Researcher: The target is a rhodanese-like domain-containing protein from the Bacteroidota/Chlorobiota group. Where is its binding site?

Modeller: Mostly on loops, including the N-terminal stretch, and on neighbouring helices and strand. All structures and binding effects here are computed, not measured.

Researcher: The target sequence is: MPTTLTTISTDDLKDALEGEHPPVLINTLPREAHEAKHIPGSINVPTDDIEEVERLVPNKDAPIVVYCANADCDASPTAARTLEELGYTNVIDFEDGYAGWRQAGYPLTGEEA

The starting minibinder, with 63 residues, is: SLEDLKREIMELIERAMIAARDDPDASFHASVLRKQFYRNYDKLSEEALRSIKMKLERIIRKQ

Structure prediction before any mutation:
């Protein structure tokens, strides 16, 4: 049954990451893009390899936020739907991506950040 | 009606926030759904509203 993805704003994501129980934050871009720049604290699981999350995050109820480059990027919504199909119940798509994060004034990290 | 569905979701949000208050993962999920619903109150399709409803109901059932 298709569902509308749960989404989160940039400021709410920042607050969640600074809180006591931050979500798992996943950059769904290829490894090279992640190494160049990413939101601090994120792990890299490219969309094509998203099944690896089952090994990394065995708790299917854990909050997971996925993101990619910007609002036009399809990598993270695709990953989010695959995670839902795999049984994850608390998947959130950060639609604005690292571009929205930077536009809000929040730092990126990595070799080219 | 669509307005009846929205009122039902408002009630479910209250119930989910209360039910989940001692479970940080569930509380986070309910909070994100609440923000998605209210920030987009006039823009959500019936399909989107029913998706939010289903997710809130799941939160409540798991508590």
């Amino acid at each position: 049954m298709p569902t509308t993805l749960t989404t989160i704003s940039t400021d709410d994501l920042k607050d969640a990451l600074e809180g006591e129980h931050p979500p798992v934050l996943i950059n769904t871009l290829p490894r090279e893009a992640h190494e160049a720049k990413h939101i601090p604290g994120s792990i890299n699981v490219p969309t094509d390899d998203i099944e690896e999350v089952e090994r990394l995050v065995p708790n299917k109820d854990a909050p997971i936020v996925v993101y990619c480059a910007n609002a036009d990027c399809d990598a993270s919504p695709t990953a989010a739907r695959t995670l839902e199909e795999l049984g994850y119940t608390n998947v959130i798509d950060f639609e604005d991506g690292y571009a929205g994060w930077r536009q809000a004034g929040y730092p990126l990290t990595g070799e080219e950040a | 009606s669509l307005e009846d569905l929205k009122r039902e979701i408002m009630e479910l949000i209250e119930r989910a926030m209360i039910a989940a208050r001692d479970d940080p993962d569930a509380s986070f999920h309910a909070s994100v759904l609440r923000k998605q619903f209210y920030r987009n109150y006039d823009k959500l399709s019936e399909e989107a509203l029913r998706s939010i409803k289903m997710k809130l109901e799941r939160i409540i059932r798991k508590q």

Each variant mutates the baseline, our best binder so far. Does binding go up, down or stay flat with P24S+L33S?

Modeller: Far down, in the prediction. The binder's Pro24 and Leu33, both in helix 2, rest against the target's His21 and Thr6. With serines there, no reliable pose emerges. Losing nonpolar surface may be responsible, but neither mutation is isolated.

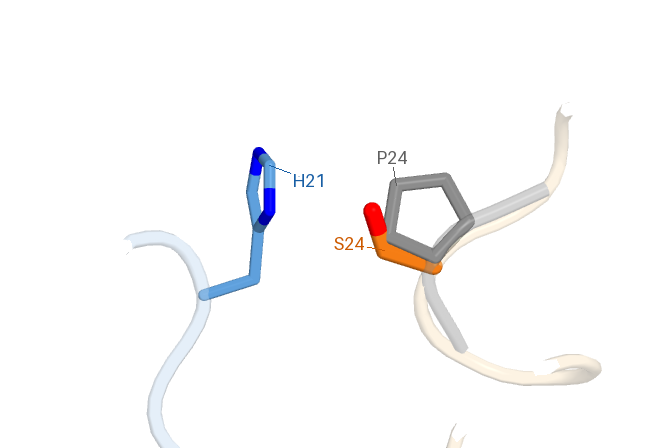
P24S near His21, overlaid on the earlier pose, with the old side chain gray, the new orange and target residues blue. Here and below, any dashes link polar atoms that lie close in one sampled model; the text follows the consensus of the predictions, so the two can differ.

Researcher: Is binding stronger or weaker with K55A?

Modeller: Much weaker, as modelled. Lys55, in helix 3, hydrogen-bonds to the target's Thr4 backbone and Thr6 and forms a salt bridge with Glu84. Alanine can do none of this, which probably explains why its placement is uncertain.

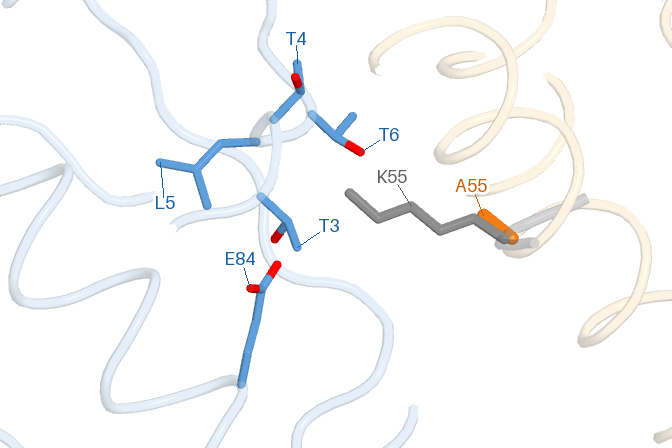
K55A beside target Thr4, Thr6 and Glu84.

Researcher: Tighter or looser after K35R?

Modeller: Predicted tighter, so it becomes the baseline. In helix 2, arginine keeps lysine's packing and salt bridge with the target's Asp12. Meanwhile, binder Asp25 gains a hydrogen bond to target Asn59, and Lys55 loses its salt bridge. Arginine's broad charged group may suit aspartate better, though the contacts don't settle it.

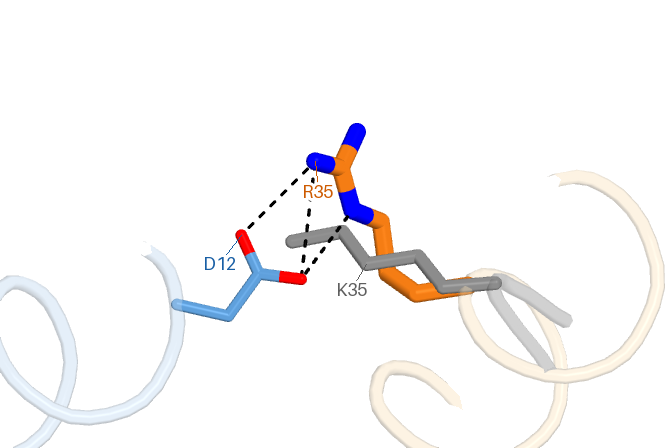
K35R beside target Asp12.

Researcher: Does F28L bind more tightly or more loosely than the baseline?

Modeller: Far more loosely, by prediction. Phe28, in helix 2, fills a nonpolar patch formed by the target's Ala16, Pro23, Pro63 and Ile92. Leucine reaches only the prolines, and Asp25's bond to Asn59 disappears. Those losses alone may not explain so large a drop.

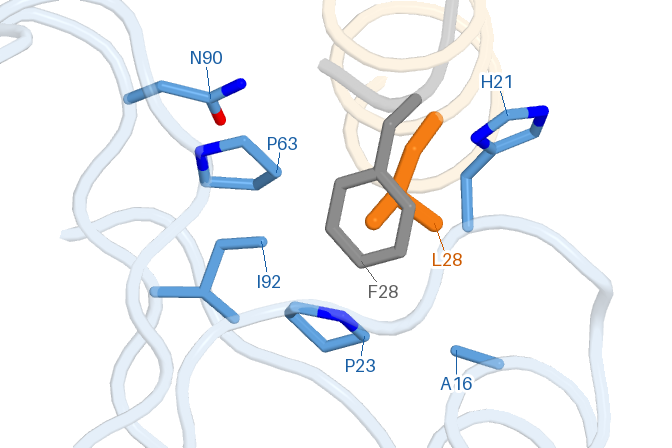
F28L among target Ala16, Pro23, Pro63 and Ile92.

Researcher: Is Q36M+A48E beneficial, detrimental or neutral?

Modeller: Predicted beneficial, and both mutations carry forward. In helix 2, Met36 gives up glutamine's hydrogen bond to the target's Leu5 backbone but stays against Thr6. In helix 3, Glu48 touches target Thr4, as alanine does. The contacts reveal neither the reason nor which mutation helps.

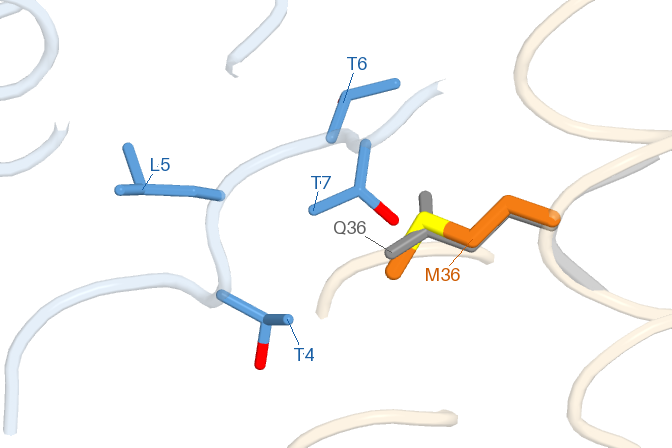
Q36M beside target Leu5 and Thr6.

Researcher: Up, down or flat for R35H?

Modeller: Sharply down, as computed. Histidine touches and hydrogen-bonds to the target's Asp12, but arginine's salt bridge is gone, as is Asp25's bond to Asn59. Histidine is shorter and mostly uncharged, so I infer that a long, positive side chain matters here.

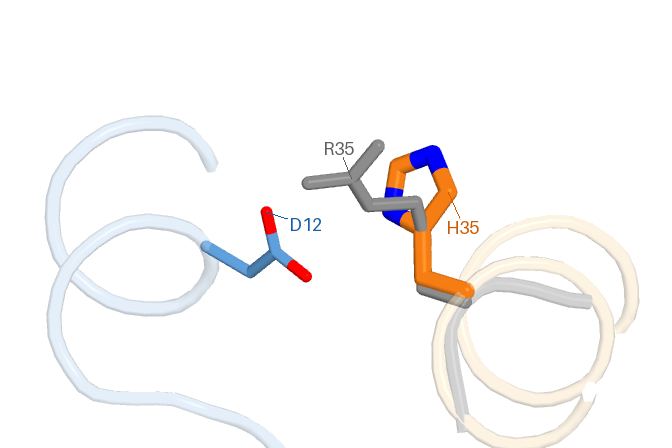
R35H beside target Asp12.

Researcher: Stronger or weaker with K55L?

Modeller: Predicted far weaker, with no dependable pose. Leucine offers more bulk than alanine, yet it also cannot replace lysine's hydrogen bonds to the target's Thr4 and Thr6. This position appears to need a polar tip.

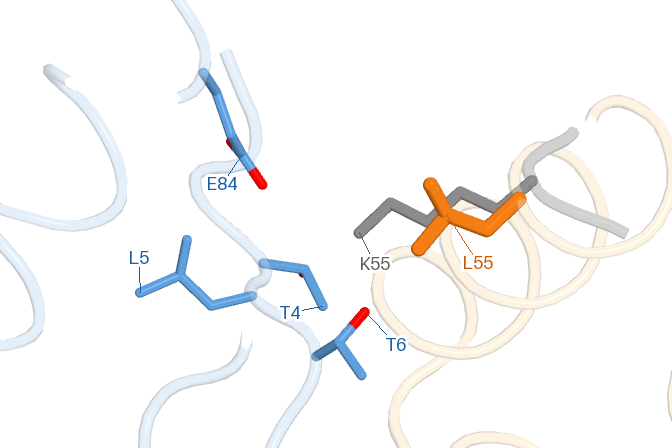
K55L beside target Thr4 and Thr6.

Researcher: Is D25S+R35S tighter or looser?

Modeller: Looser, in the model. In helix 2, Ser25 keeps aspartate's contact with target Pro63 and its backbone bond to Asn90, but loses Asn59 and Asp61. Ser35 makes a hydrogen bond to target Asp12 in place of the salt bridge. Either change could contribute.

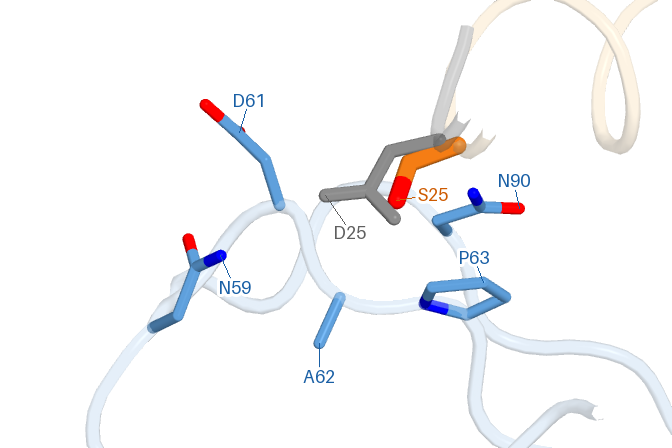
D25S near target Asn59, Asp61, Pro63 and Asn90.

Researcher: How does K62E compare with the baseline?

Modeller: It is expected to bind more loosely. Lys62, at the end of helix 3, forms a salt bridge with the target's Asp61. Glutamate finds no lasting partner, plausibly because like charges repel.

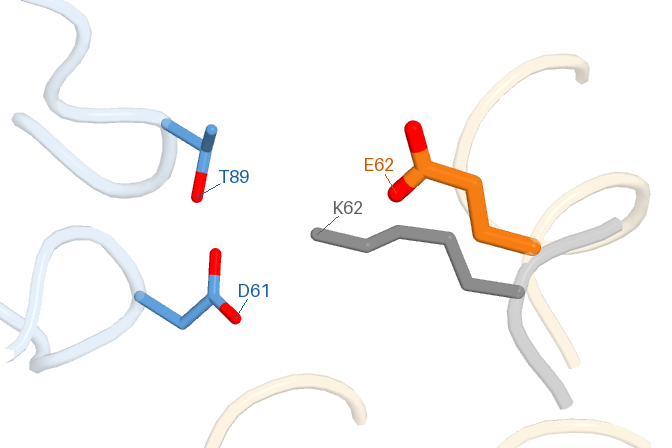
K62E near target Asp61.

Researcher: Which label fits H29F: beneficial, detrimental or neutral?

Modeller: Beneficial, as predicted, making it the new baseline. In helix 2, His29 touches only the target's Asn90, while phenylalanine also reaches Thr6 and Ile92. Binder Arg58 gains packing and a hydrogen bond at target Thr89, although Asp25 loses its bonds to Asn59 and Asn90. Broader nonpolar coverage probably outweighs that cost.

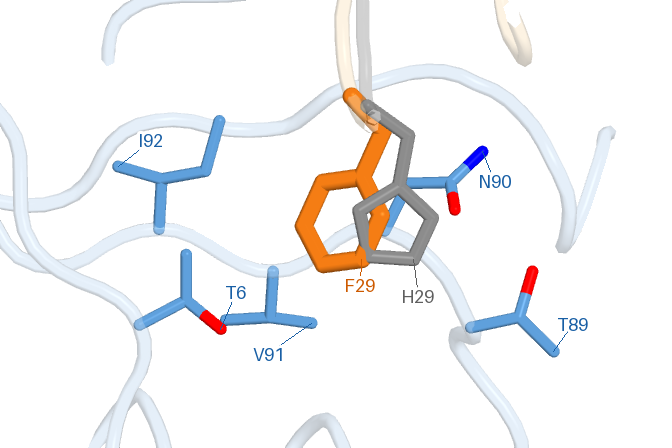
H29F among target Thr6, Asn90 and Ile92.

Researcher: Does E48R send binding up, down or nowhere?

Modeller: Down, by prediction. Arginine still touches the target's Thr4 and adds a hydrogen bond to the Leu5 backbone, but binder Arg39 loses its bond to the target's Thr7 backbone. The new bond may come at the expense of a more useful one.

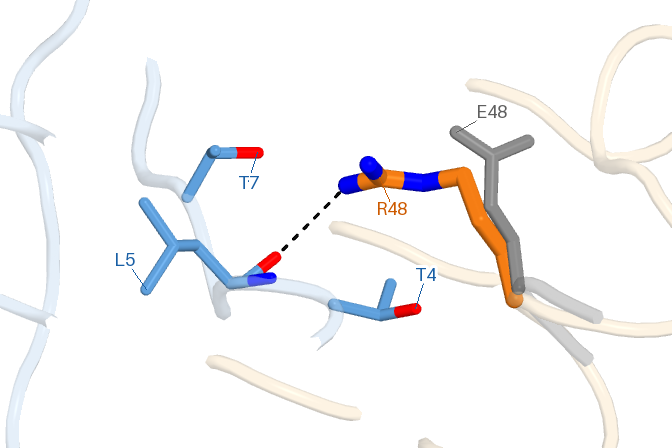
E48R near target Thr4, Leu5 and Thr7.

Researcher: Stronger or weaker for R39E+R58K?

Modeller: Computed to be weaker. Arg39, in helix 2, bonds to the target's Thr7 backbone, lies against Ser9 and pairs with Asp12. Arg58, in helix 3, holds target Thr89. Neither replacement keeps a stable contact. Glutamate may be repelled by Asp12, and lysine has less reach, but their effects can't be separated.

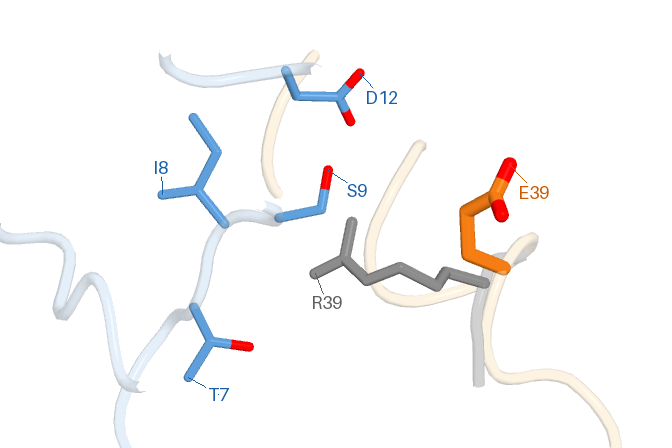
R39E near target Thr7, Ser9 and Asp12.

Researcher: Tighter or looser after F29Q+K62F?

Modeller: Predicted looser. Gln29 keeps target Asn90 and bonds to the Thr89 backbone, but gives up Thr6 and Ile92. Phe62 loses the salt bridge to target Asp61. Binder Val32 and Ser51 also lose packing, and the new contacts at Asp25 and Arg35 apparently don't compensate. Either mutation could be responsible.

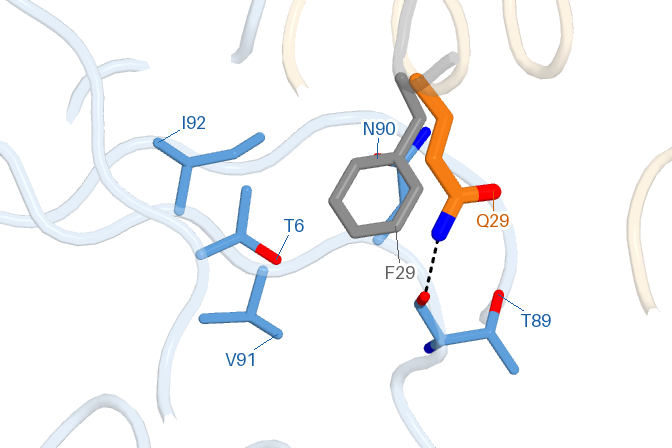
F29Q near target Thr6, Thr89, Asn90 and Ile92.

Researcher: Does K55R bind more tightly or more loosely than the baseline?

Modeller: About as well, in the model, so lysine stays. Arginine keeps the bond to the target's Thr4 backbone, loses Thr6, touches Pro2 and pairs with Glu84, while binder Ser51 loses packing on Thr4. Either long, positive hydrogen-bond donor seems to serve.

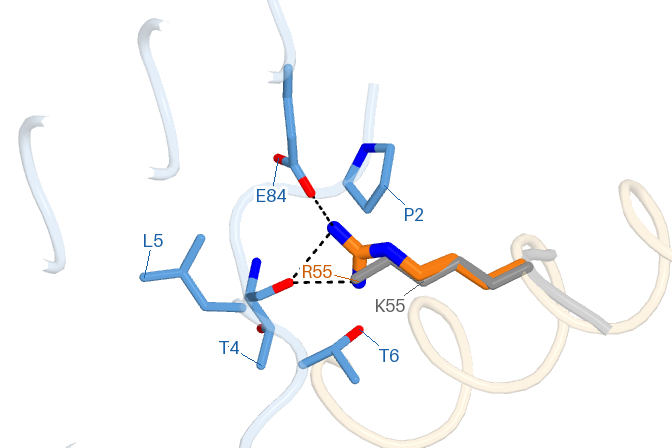
K55R among target Pro2, Thr4, Thr6 and Glu84.

Researcher: Beneficial, detrimental or neutral for F28G+E48K?

Modeller: Strongly detrimental, as computed, and the binder has no convincing placement. Glycine removes the side chain covering the target's nonpolar patch and may destabilize the helix, while lysine reverses the charge beside target Thr4. Their shares of the loss are unknown.

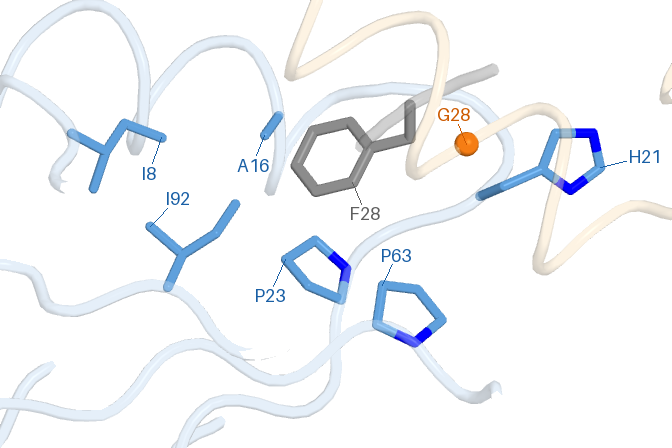
F28G near target Ala16, Pro23, Pro63 and Ile92.

Researcher: Up, down or flat with R58W?

Modeller: Down, as modelled. Tryptophan still leans on the target's Thr89 but loses arginine's hydrogen bond to its backbone. Binder Met54 picks up target Thr3, yet packing seems a poor substitute for that bond.

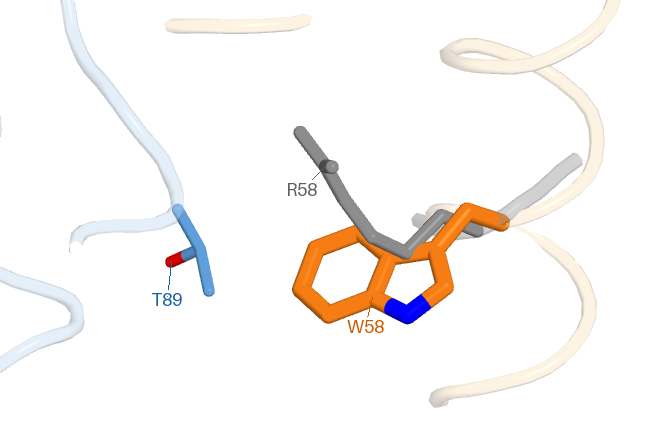
R58W beside target Thr89.

Researcher: Is F29M stronger or weaker?

Modeller: Predicted about equal, so phenylalanine stays. Methionine keeps the target's Asn90 and Ile92 and trades Thr6 for Pro63, with some reshuffling at binder Val32, Arg35 and Arg39. This suggests that nonpolar bulk matters more than an aromatic ring.

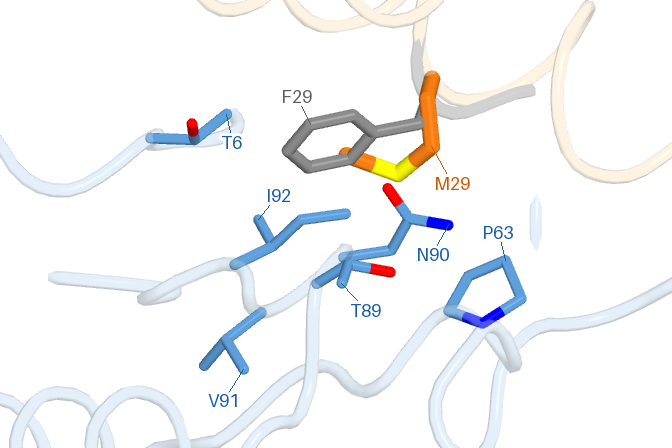
F29M among target Thr6, Pro63, Asn90 and Ile92.

Researcher: Tighter or looser with M36H?

Modeller: Neither, by prediction, and methionine stays. Histidine keeps target Thr6 and adds packing and hydrogen bonds at Thr7. Binder Lys55 regains Glu84, but Arg39 shifts from Asp12 and Ser9 towards Thr7 and Ile8, and Ser51 loses its bond to Thr4. Gains and losses seem to cancel.

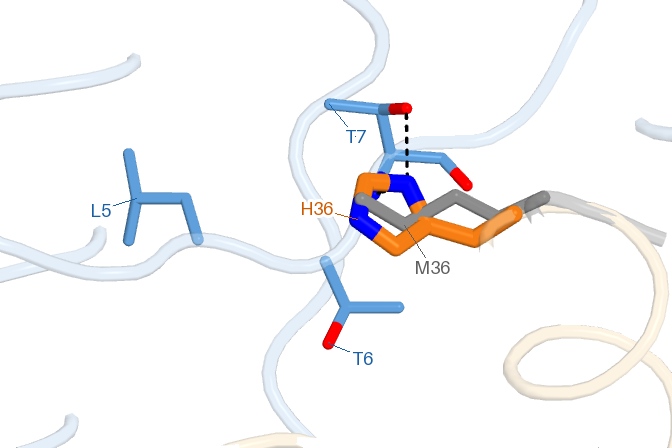
M36H beside target Thr6 and Thr7.

Researcher: And how does F28V bind relative to the baseline?

Modeller: About as well, as computed, so it isn't adopted. Valine keeps target Pro63 and gains His21, but loses Ala16, Pro23 and Ile92. Binder Asp25 gains contacts with Asn59 and Asp61, which might compensate. The contacts don't really explain why valine is tolerated when leucine, on an earlier baseline, is not.

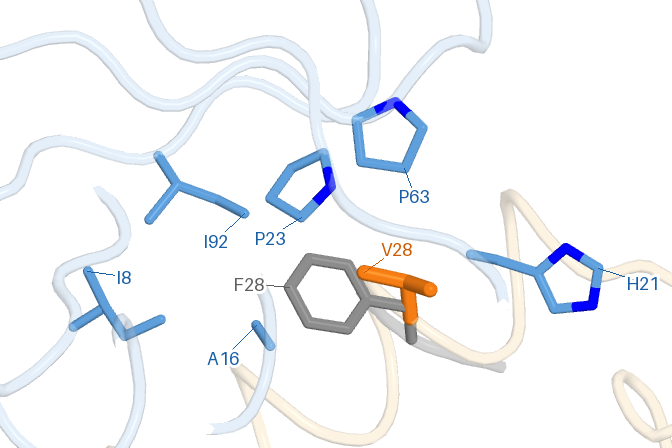
F28V near target Ala16, His21, Pro23, Pro63 and Ile92.

Researcher: Which design is best overall?

Modeller: The one carrying H29F+K35R+Q36M+A48E. It is predicted to bind far better than the start, with a confidently modelled interface.

Its sequence is: SLEDLKREIMELIERAMIAARDDPDASFFASVLRRMFYRNYDKLSEEELRSIKMKLERIIRKQ

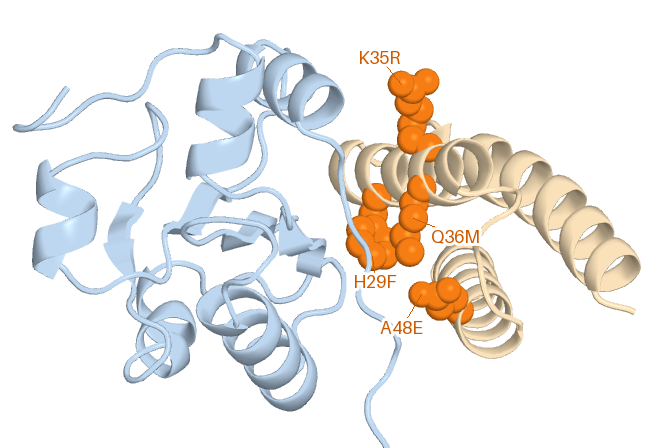
The final complex, with the target pale blue, the binder pale orange and side chains changed from the start as orange spheres.

Researcher: What does this target want from a binder?

Modeller: The predictions favor a nonpolar centre surrounded by long, positive side chains. Binder Phe28 and Phe29 cover the surface around the target's Pro63 and Ile92, supported by Val32, with valine tolerated at 28 and methionine at 29. Leu33 and Met36 lie against target Thr6, and histidine also serves at 36.

Around that centre, they favor binder Arg35 and Arg39 facing target Asp12, lysine or arginine at 55 bonding to the Thr4 backbone, Arg58 bonding to the Thr89 backbone, and Lys62 facing Asp61. Positive charge doesn't suit every position, since glutamate is preferred to arginine at 48.

They disfavor nonpolar residues at 55, histidine at 35, leucine at 28, tryptophan at 58 and glutamate at 62. Glycine at 28, glutamate at 39 and serines at 24 and 33 also look risky, though that evidence comes only from paired mutations.